# Editing a nanobody against papaya DUF724 domain-containing protein 6-like

The target, DUF724 domain-containing protein 6-like from Carica papaya (possibly a single domain of it), has the sequence: MFVVEYKTFVEEDGSRPLREVIDIGKIRPRPPVVPFPAEDLSPGDMVDAFDYDGWWRGTICEKKGYGGDEIEVSSGEQGYLGSYYEARVAKKISKSMFVVEYKTLVEEDGSRPLREVIDIGEIRPRPPMVPFSVEDLSPGDKVDAFDYDGWWRGTICEKKGFGYVVHFHTTGETMTFPNTEKLRIHLDWVEGKWVSANFGYL

The starting binder is a nanobody (VHH) with the sequence: QVQLVEYGGGSVQAGGYLRLSCVASGSIFSRYDMGWYRQAPGKERELVASITRGGVTNYADSVKGRFTISRDNAKNTVYLQMNSLKPEDTAVYYCAAWTYKNRASAYWGQGTQVTVSS

The predicted pose of the binder on its target:
Amino acid sequence: MFVVEYKTFVEEDGSRPLREVIDIGKIRPRPPVVPFPAEDLSPGDMVDAFDYDGWWRGTICEKKGYGGDEIEVSSGEQGYLGSYYEARVAKKISKSMFVVEYKTLVEEDGSRPLREVIDIGEIRPRPPMVPFSVEDLSPGDKVDAFDYDGWWRGTICEKKGFGYVVHFHTTGETMTFPNTEKLRIHLDWVEGKWVSANFGYL
Amino acid sequence: QVQLVEYGGGSVQAGGYLRLSCVASGSIFSRYDMGWYRQAPGKERELVASITRGGVTNYADSVKGRFTISRDNAKNTVYLQMNSLKPEDTAVYYCAAWTYKNRASAYWGQGTQVTVSS
């Protein structure tokens, strides 16, 4: 038996917490997760929101765009498989097409952030920060390494001092990272959930 | 960071050919998209040809069918084969390297002069 408290919604702009108390004896199975257009949601709608402790029932206080407007764009281009680039949703064009604005990529003339039309299948929310504890990573574990404006999926080969040697299967390269500043736990976005090959559901 | 050095510039007669090369050092070459730009006196620098890290090529209309870009990752080198040269191809040719769509932050070589005489 678990007691879940969910009283007030915590807005991303920090205005107030939101929690609701849920009796475990009255918990129902969640409905199937089905993608839905963000424009179908409005302030005042009841939703389930995921955070580190699980799914929490709450009320939408403010609409901020697709999944929050902070996203990553995955590349399907030859030579770029396994890379993710930080962006935001600037405009929804249709159910499947979005204008994204990249965080660090700029237009060639340097005048403004780069914008592109991107298919929803190449977009995911920005992954949560997963802290490393001592001894968390071993050879075979999956990480992302930040290099040249993008996060690249890699596999730990060995620990080396305060960092790691990482192998990148999509390029065949191996690199040494002297510390963890450019590393994060690799997560996959699967049917509305963050999944770690190292740790399971988050 | 990457350093780029161009080779193979010079003077030729119209209808002739040249092969430029650009050798990269300092970083993992296979991670870069590469390109050749040119700048004639009094003109804006323009992209002439590009090749992605995955091998996809693109060309300016003015050089299609005459110029060929290629790369050899084992030698950290990108090439520009220039055939059927015209006087209007006269320019300083620059090698550039960038990562995923980030041409605004490209690394540049110092350039090599190509002169095509009538």

Numbering is sequential along each chain, not by an antibody scheme. All structures and outcomes are computed, with nothing measured in a laboratory.

The site mixes aromatic and acidic residues. The binder's CDR1 loop faces target Tyr148 and Glu173, CDR2 meets target Gly79 and Tyr80, and CDR3 reaches target Tyr85, Leu105, Val106, Glu108, Glu116 and Asp149. Each candidate carries two binder edits and is compared with the baseline, the best design so far.

## G54A and A104G

Binder Gly54 grazes target Gln78 and Gly79, while Ala104 rests against target Val106 and Glu108. The pair is computed to be favorable, and both edits enter the baseline. Ala54 packs against target Gln78, and Gly104 trades its packing for a backbone-to-backbone hydrogen bond with target Val106. Removing the methyl may let the chains approach, though either edit could supply the gain.

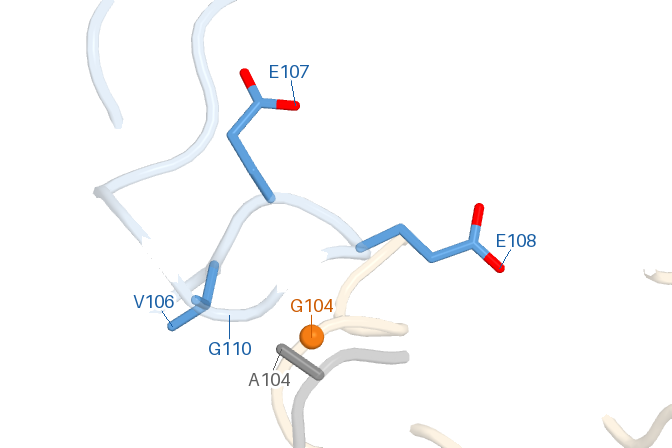
A104G is shown near target Val106 and Glu108, with the old side chain gray, the new residue orange and the target blue. Throughout, dashed lines are the polar contacts of just the one model drawn; only those that persist from model to model count as bonds in the text.

## R31L and D33Y

Binder Arg31 lies against target Tyr148 and forms a salt bridge with Glu173; Asp33 hydrogen-bonds to target Tyr80. Predicted affinity is far lower, and the baseline stands. The candidate cannot be placed reliably, so lost charge pairing and crowding by the new tyrosine are only possible explanations.

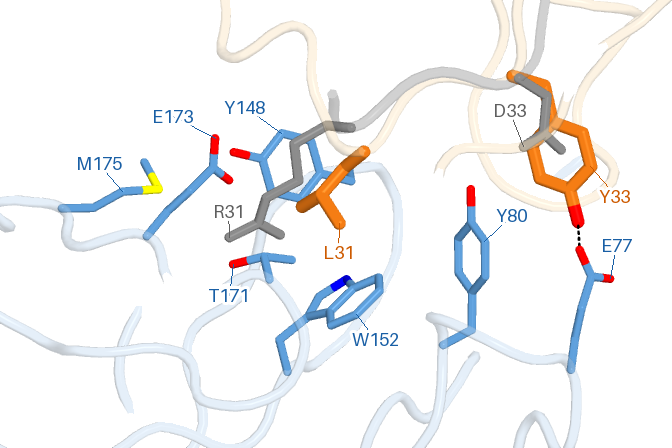
R31L and D33Y are shown with target Tyr80, Tyr148 and Glu173.

## T99L and G104M

Binder Thr99 touches target Tyr148 and hydrogen-bonds to Asp149, while Gly104 holds the backbone of target Val106. These edits are predicted to be very harmful and are dropped. No dependable complex emerges. Leucine lacks threonine's hydroxyl, and methionine may obstruct the backbone approach.

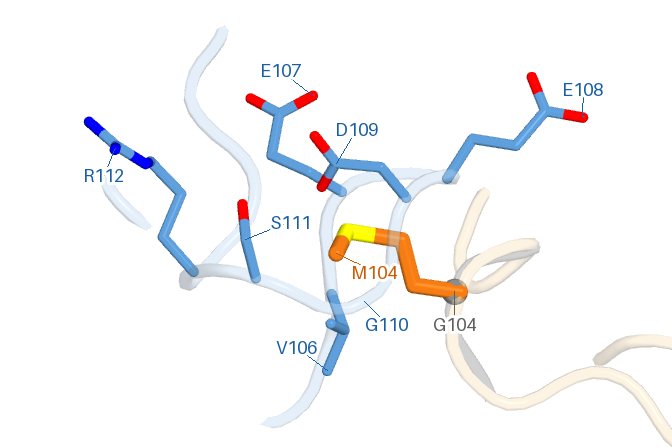
G104M is overlaid on the baseline pose near target Val106 to Arg112.

## S30G and T99M

The hydroxyls of binder Ser30 and Thr99 bond to target Glu173 and Asp149, respectively. Replacing them is computed to be unfavorable, so both stay. Gly30 makes no lasting contact, and Met99 keeps only the packing against target Tyr148. Either missing hydrogen bond could account for the decline.

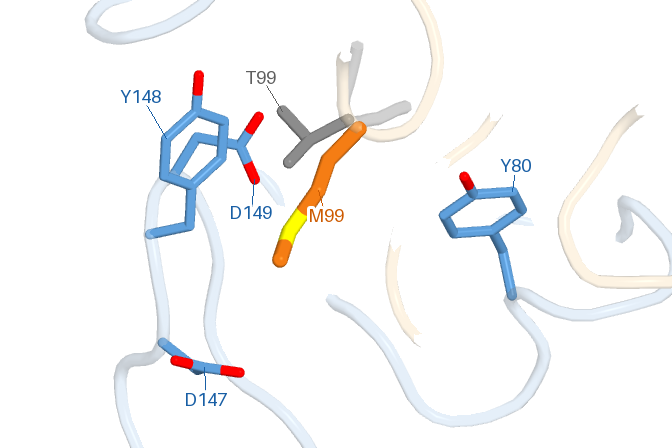
T99M is shown beside target Tyr148 and Asp149.

## D33G and Y100F

Binder Asp33 bonds to target Tyr80. Binder Tyr100 bonds to target Ser75 and nestles among Glu77, Tyr80 and Tyr85. The candidate has much lower predicted affinity and is set aside. Its placement is uncertain, but removing two hydrogen-bonding groups around one target loop may loosen that region.

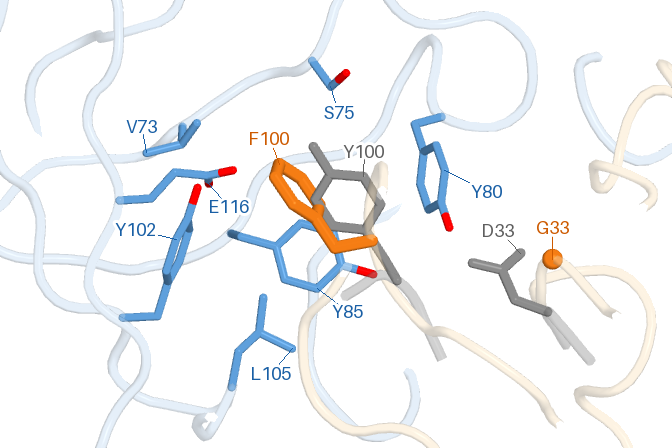
D33G and Y100F are shown with target Ser75, Tyr80 and Tyr85.

## G104A and S105D

Binder Gly104 bonds to the backbone of target Val106, which binder Ser105 only brushes. The combination is computed to be strongly unfavorable and is not kept. Ala104 regains its original packing but loses the backbone bond, and Asp105 finds no stable partner. A new carboxylate near an acidic target loop may add repulsion, so alanine alone cannot be blamed.

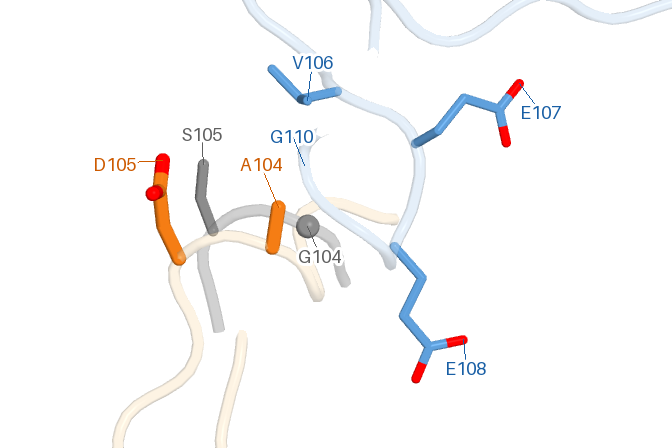
G104A and S105D are shown near target Val106, Glu107 and Glu108.

## R31W and Y32F

Binder Arg31 and Tyr32 both lean on target Tyr148, and the arginine pairs with target Glu173. The edits are predicted to be harmless but bring no clear gain, leaving the baseline unchanged. Phe32 keeps its contact, while Trp31 spreads over target Tyr148, Trp152, Phe168, Thr171, Glu173 and Met175. Broader packing may offset the lost salt bridge.

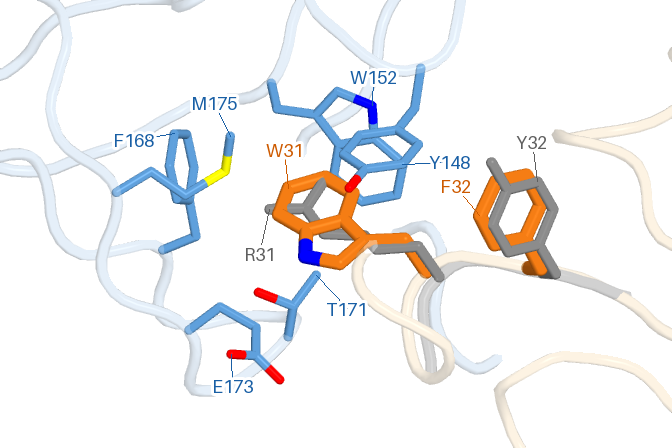
R31W and Y32F are shown with target Tyr148, Trp152, Phe168 and Met175.

## W98H and R103P

Binder Trp98 has no consistent target contact, whereas Arg103 forms a salt bridge with target Glu108. Predicted affinity is much lower, and neither edit survives. His98 still lacks a partner, and Pro103 touches Glu108 without pairing charges. The hydrogen bonds from binder Tyr37 and Gly104 also vanish, suggesting that one or both edits reshape CDR3.

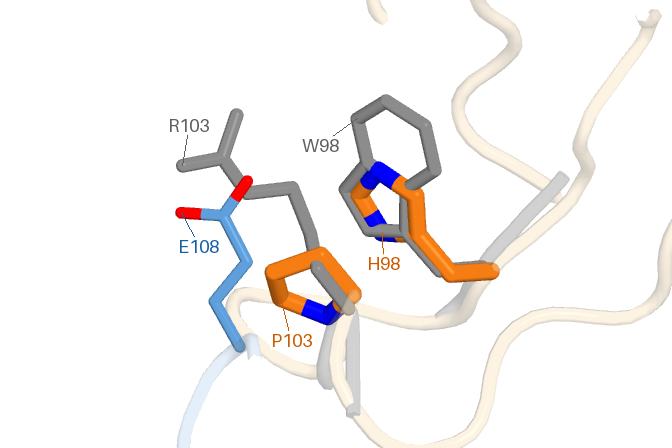
W98H and R103P are shown with target Glu108.

## Y100N and N102F

Binder Tyr100 sits against target Tyr80 and Tyr85. Binder Asn102 touches target Leu105 and hydrogen-bonds to target Asp149 and the backbone of target Thr104 and Val106. The exchange is predicted to be severely harmful and is discarded. No trustworthy arrangement results; plausibly, asparagine cannot fill the ring's space and phenylalanine cannot sustain the polar network.

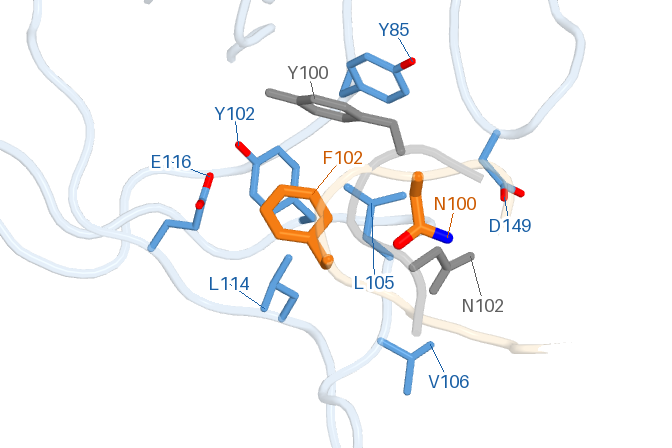
Y100N and N102F are overlaid on the baseline pose near target Tyr85, Leu105 and Asp149.

## N102I and G104D

Binder Asn102 and Gly104 both bond to the backbone of target Val106. This candidate is computed to be highly unfavorable, and the baseline holds. Its geometry is unresolved, but isoleucine has no amide to offer, and aspartate may be repelled by target Glu108.

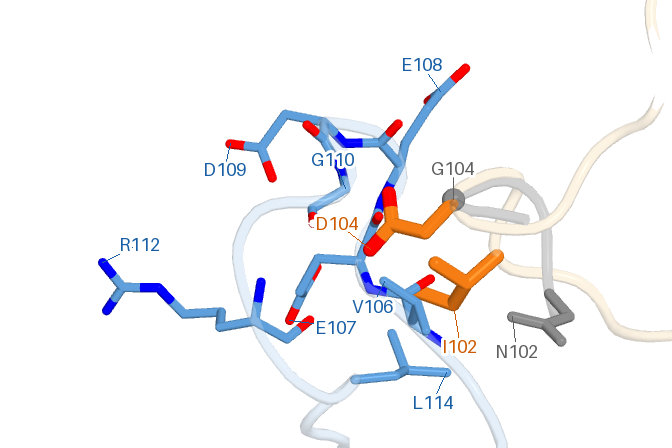
N102I and G104D are overlaid on the baseline pose near target Val106, Glu108 and Asp109.

## A54F and Y100F

Binder Ala54 contacts target Gln78, and Tyr100 hydrogen-bonds to target Ser75. With two phenylalanines, predicted affinity is far lower, so neither is retained. Phe100 remains packed but loses the bond. Phe54 shifts to target Gly79, while binder Arg53 loses its packing on Gly79 and Tyr80. Both the missing hydroxyl and crowding in CDR2 may contribute.

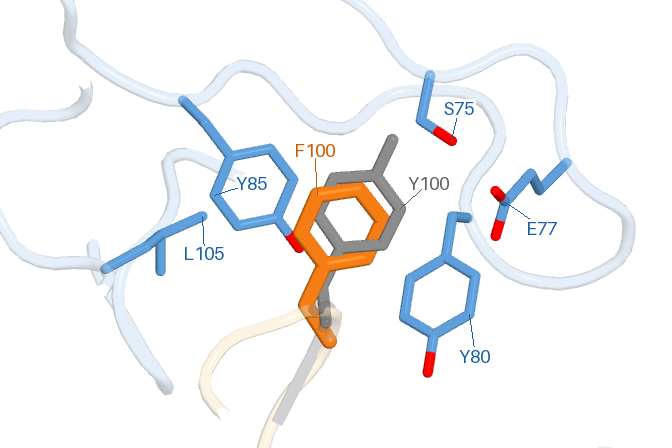
Y100F is shown among target Ser75, Tyr80, Tyr85 and Leu105.

## R53W and G104N

Binder Arg53 lies along target Gly79 and Tyr80, bonding to the Gly79 backbone; Gly104 pairs with target Val106. The edits are predicted to be very harmful and are left behind. Either larger residue may fit poorly, but there are no reliable contacts to confirm this.

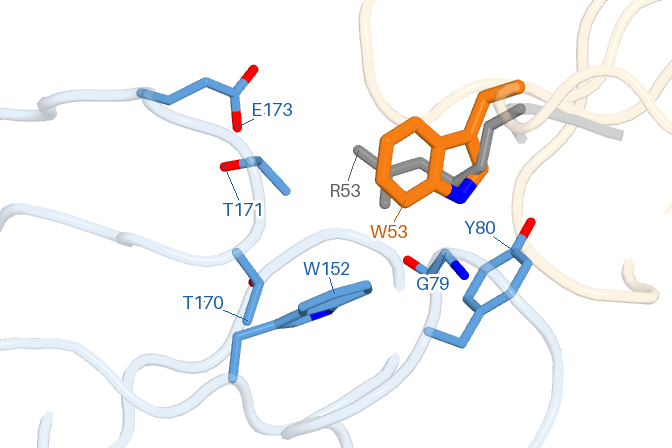
R53W is shown near target Gly79, Tyr80 and Trp152.

## R31Y and R53I

Binder Arg31 supplies a salt bridge to target Glu173, and Arg53 a hydrogen bond to target Gly79. Predicted affinity is higher, and both edits join the baseline. Tyr31 covers target Tyr148, Trp152, Glu173 and Met175 and hydrogen-bonds to Thr171. Ile53 preserves the packing on target Gly79 and Tyr80. A ring with a polar tip may suit this partly hydrophobic patch, although the two contributions cannot be separated.

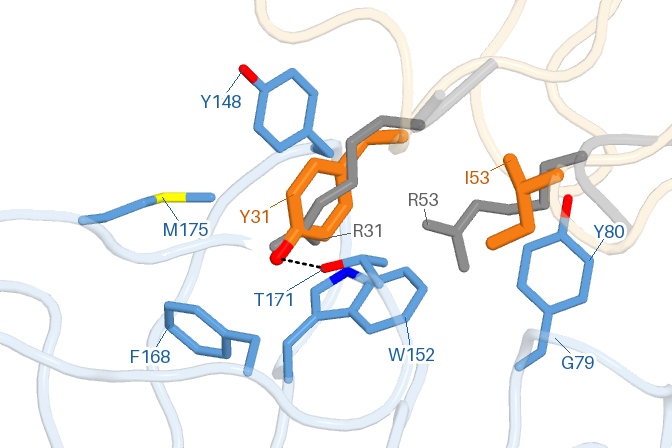
R31Y and R53I are shown with target Gly79, Tyr80, Tyr148, Trp152 and Thr171.

## S30T and T99G

Binder Ser30 bonds to target Glu173, while Thr99 touches target Tyr148 and bonds to Asp149. The pair is computed to be strongly unfavorable and is rejected. The binder has no well-defined position. Glycine's loss of both packing and hydroxyl is a likely cause, though the extra methyl of Thr30 could also interfere.

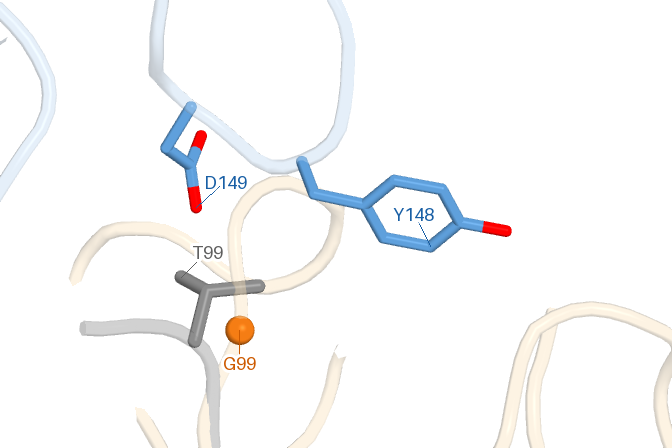
T99G is overlaid on the baseline pose beside target Tyr148 and Asp149.

## I53E and S105I

Binder Ile53 rests on target Gly79 and Tyr80, and Ser105 skims target Val106. These edits are predicted to be highly harmful, leaving the baseline in place. No convincing complex forms. Glutamate may be costly to bury against this generally acidic site, but the part played by Ile105 is unknown.

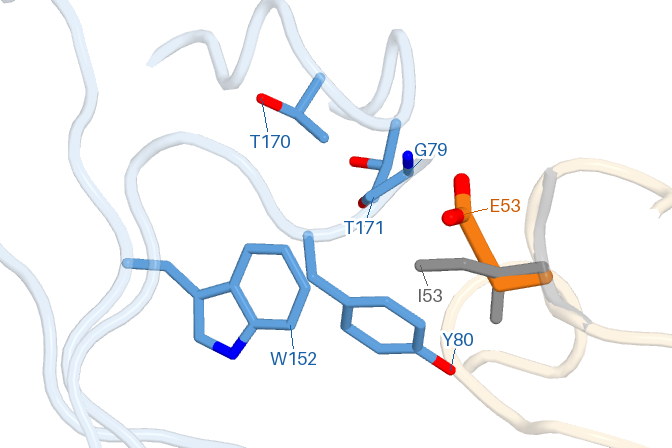
I53E is overlaid on the baseline pose near target Gly79, Tyr80 and Trp152.

## Y31H and Y32F

Binder Tyr31 covers the patch around target Trp152 and bonds to Thr171; Tyr32 touches target Tyr148. Predicted affinity is lower, and both tyrosines stay. His31 bonds to target Asp147 and touches Trp152 and Phe168 but gives up Tyr148, Thr171, Glu173 and Met175. Phe32 keeps its contact and is tolerated alongside Trp31, which makes histidine the likelier cause.

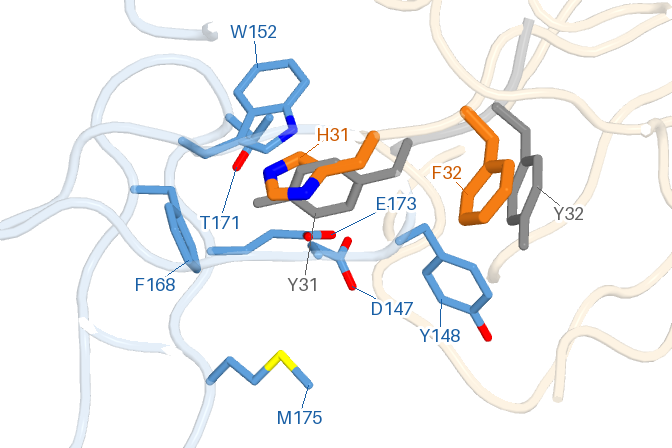
Y31H and Y32F are shown with target Asp147, Tyr148, Trp152 and Thr171.

## The design with R31Y, R53I, G54A and A104G

The best design overall has the sequence: QVQLVEYGGGSVQAGGYLRLSCVASGSIFSYYDMGWYRQAPGKERELVASITIAGVTNYADSVKGRFTISRDNAKNTVYLQMNSLKPEDTAVYYCAAWTYKNRGSAYWGQGTQVTVSS

Its predicted affinity is far higher than that of the starting nanobody, although the modelled interface is only moderately confident.

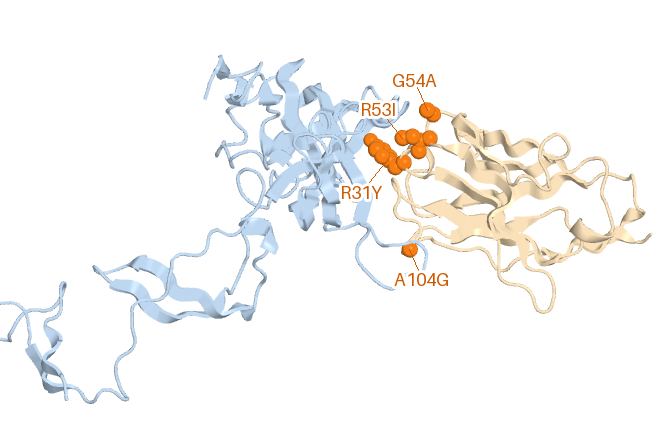
The whole complex is shown with the target pale blue, the binder pale orange and the side chains that differ from the start as orange spheres.

In CDR1, the predictions favor a large aromatic residue at binder position 31, preferably tyrosine, against target Tyr148, Trp152 and Thr171. Around it, they favor Ser30 and Asp33 as hydrogen-bond partners for target Glu173 and Tyr80, with either tyrosine or phenylalanine at 32. In CDR2, they favor the modest hydrophobic pair Ile53 and Ala54 against target Gln78 to Tyr80.

In CDR3, they favor precise polar contacts: hydroxyls at Thr99 and Tyr100, an amide at Asn102, and glycine at 104 beside the target backbone. Binder Arg103 and the unedited Lys101 supply positive charge to target glutamates.

The changes to avoid appear to be removing those polar groups, enlarging position 104, placing bulky rings at 53 or 54, and introducing proline at 103 or acids at 53, 104 or 105. Because all edits come in pairs, each single-position preference remains an inference.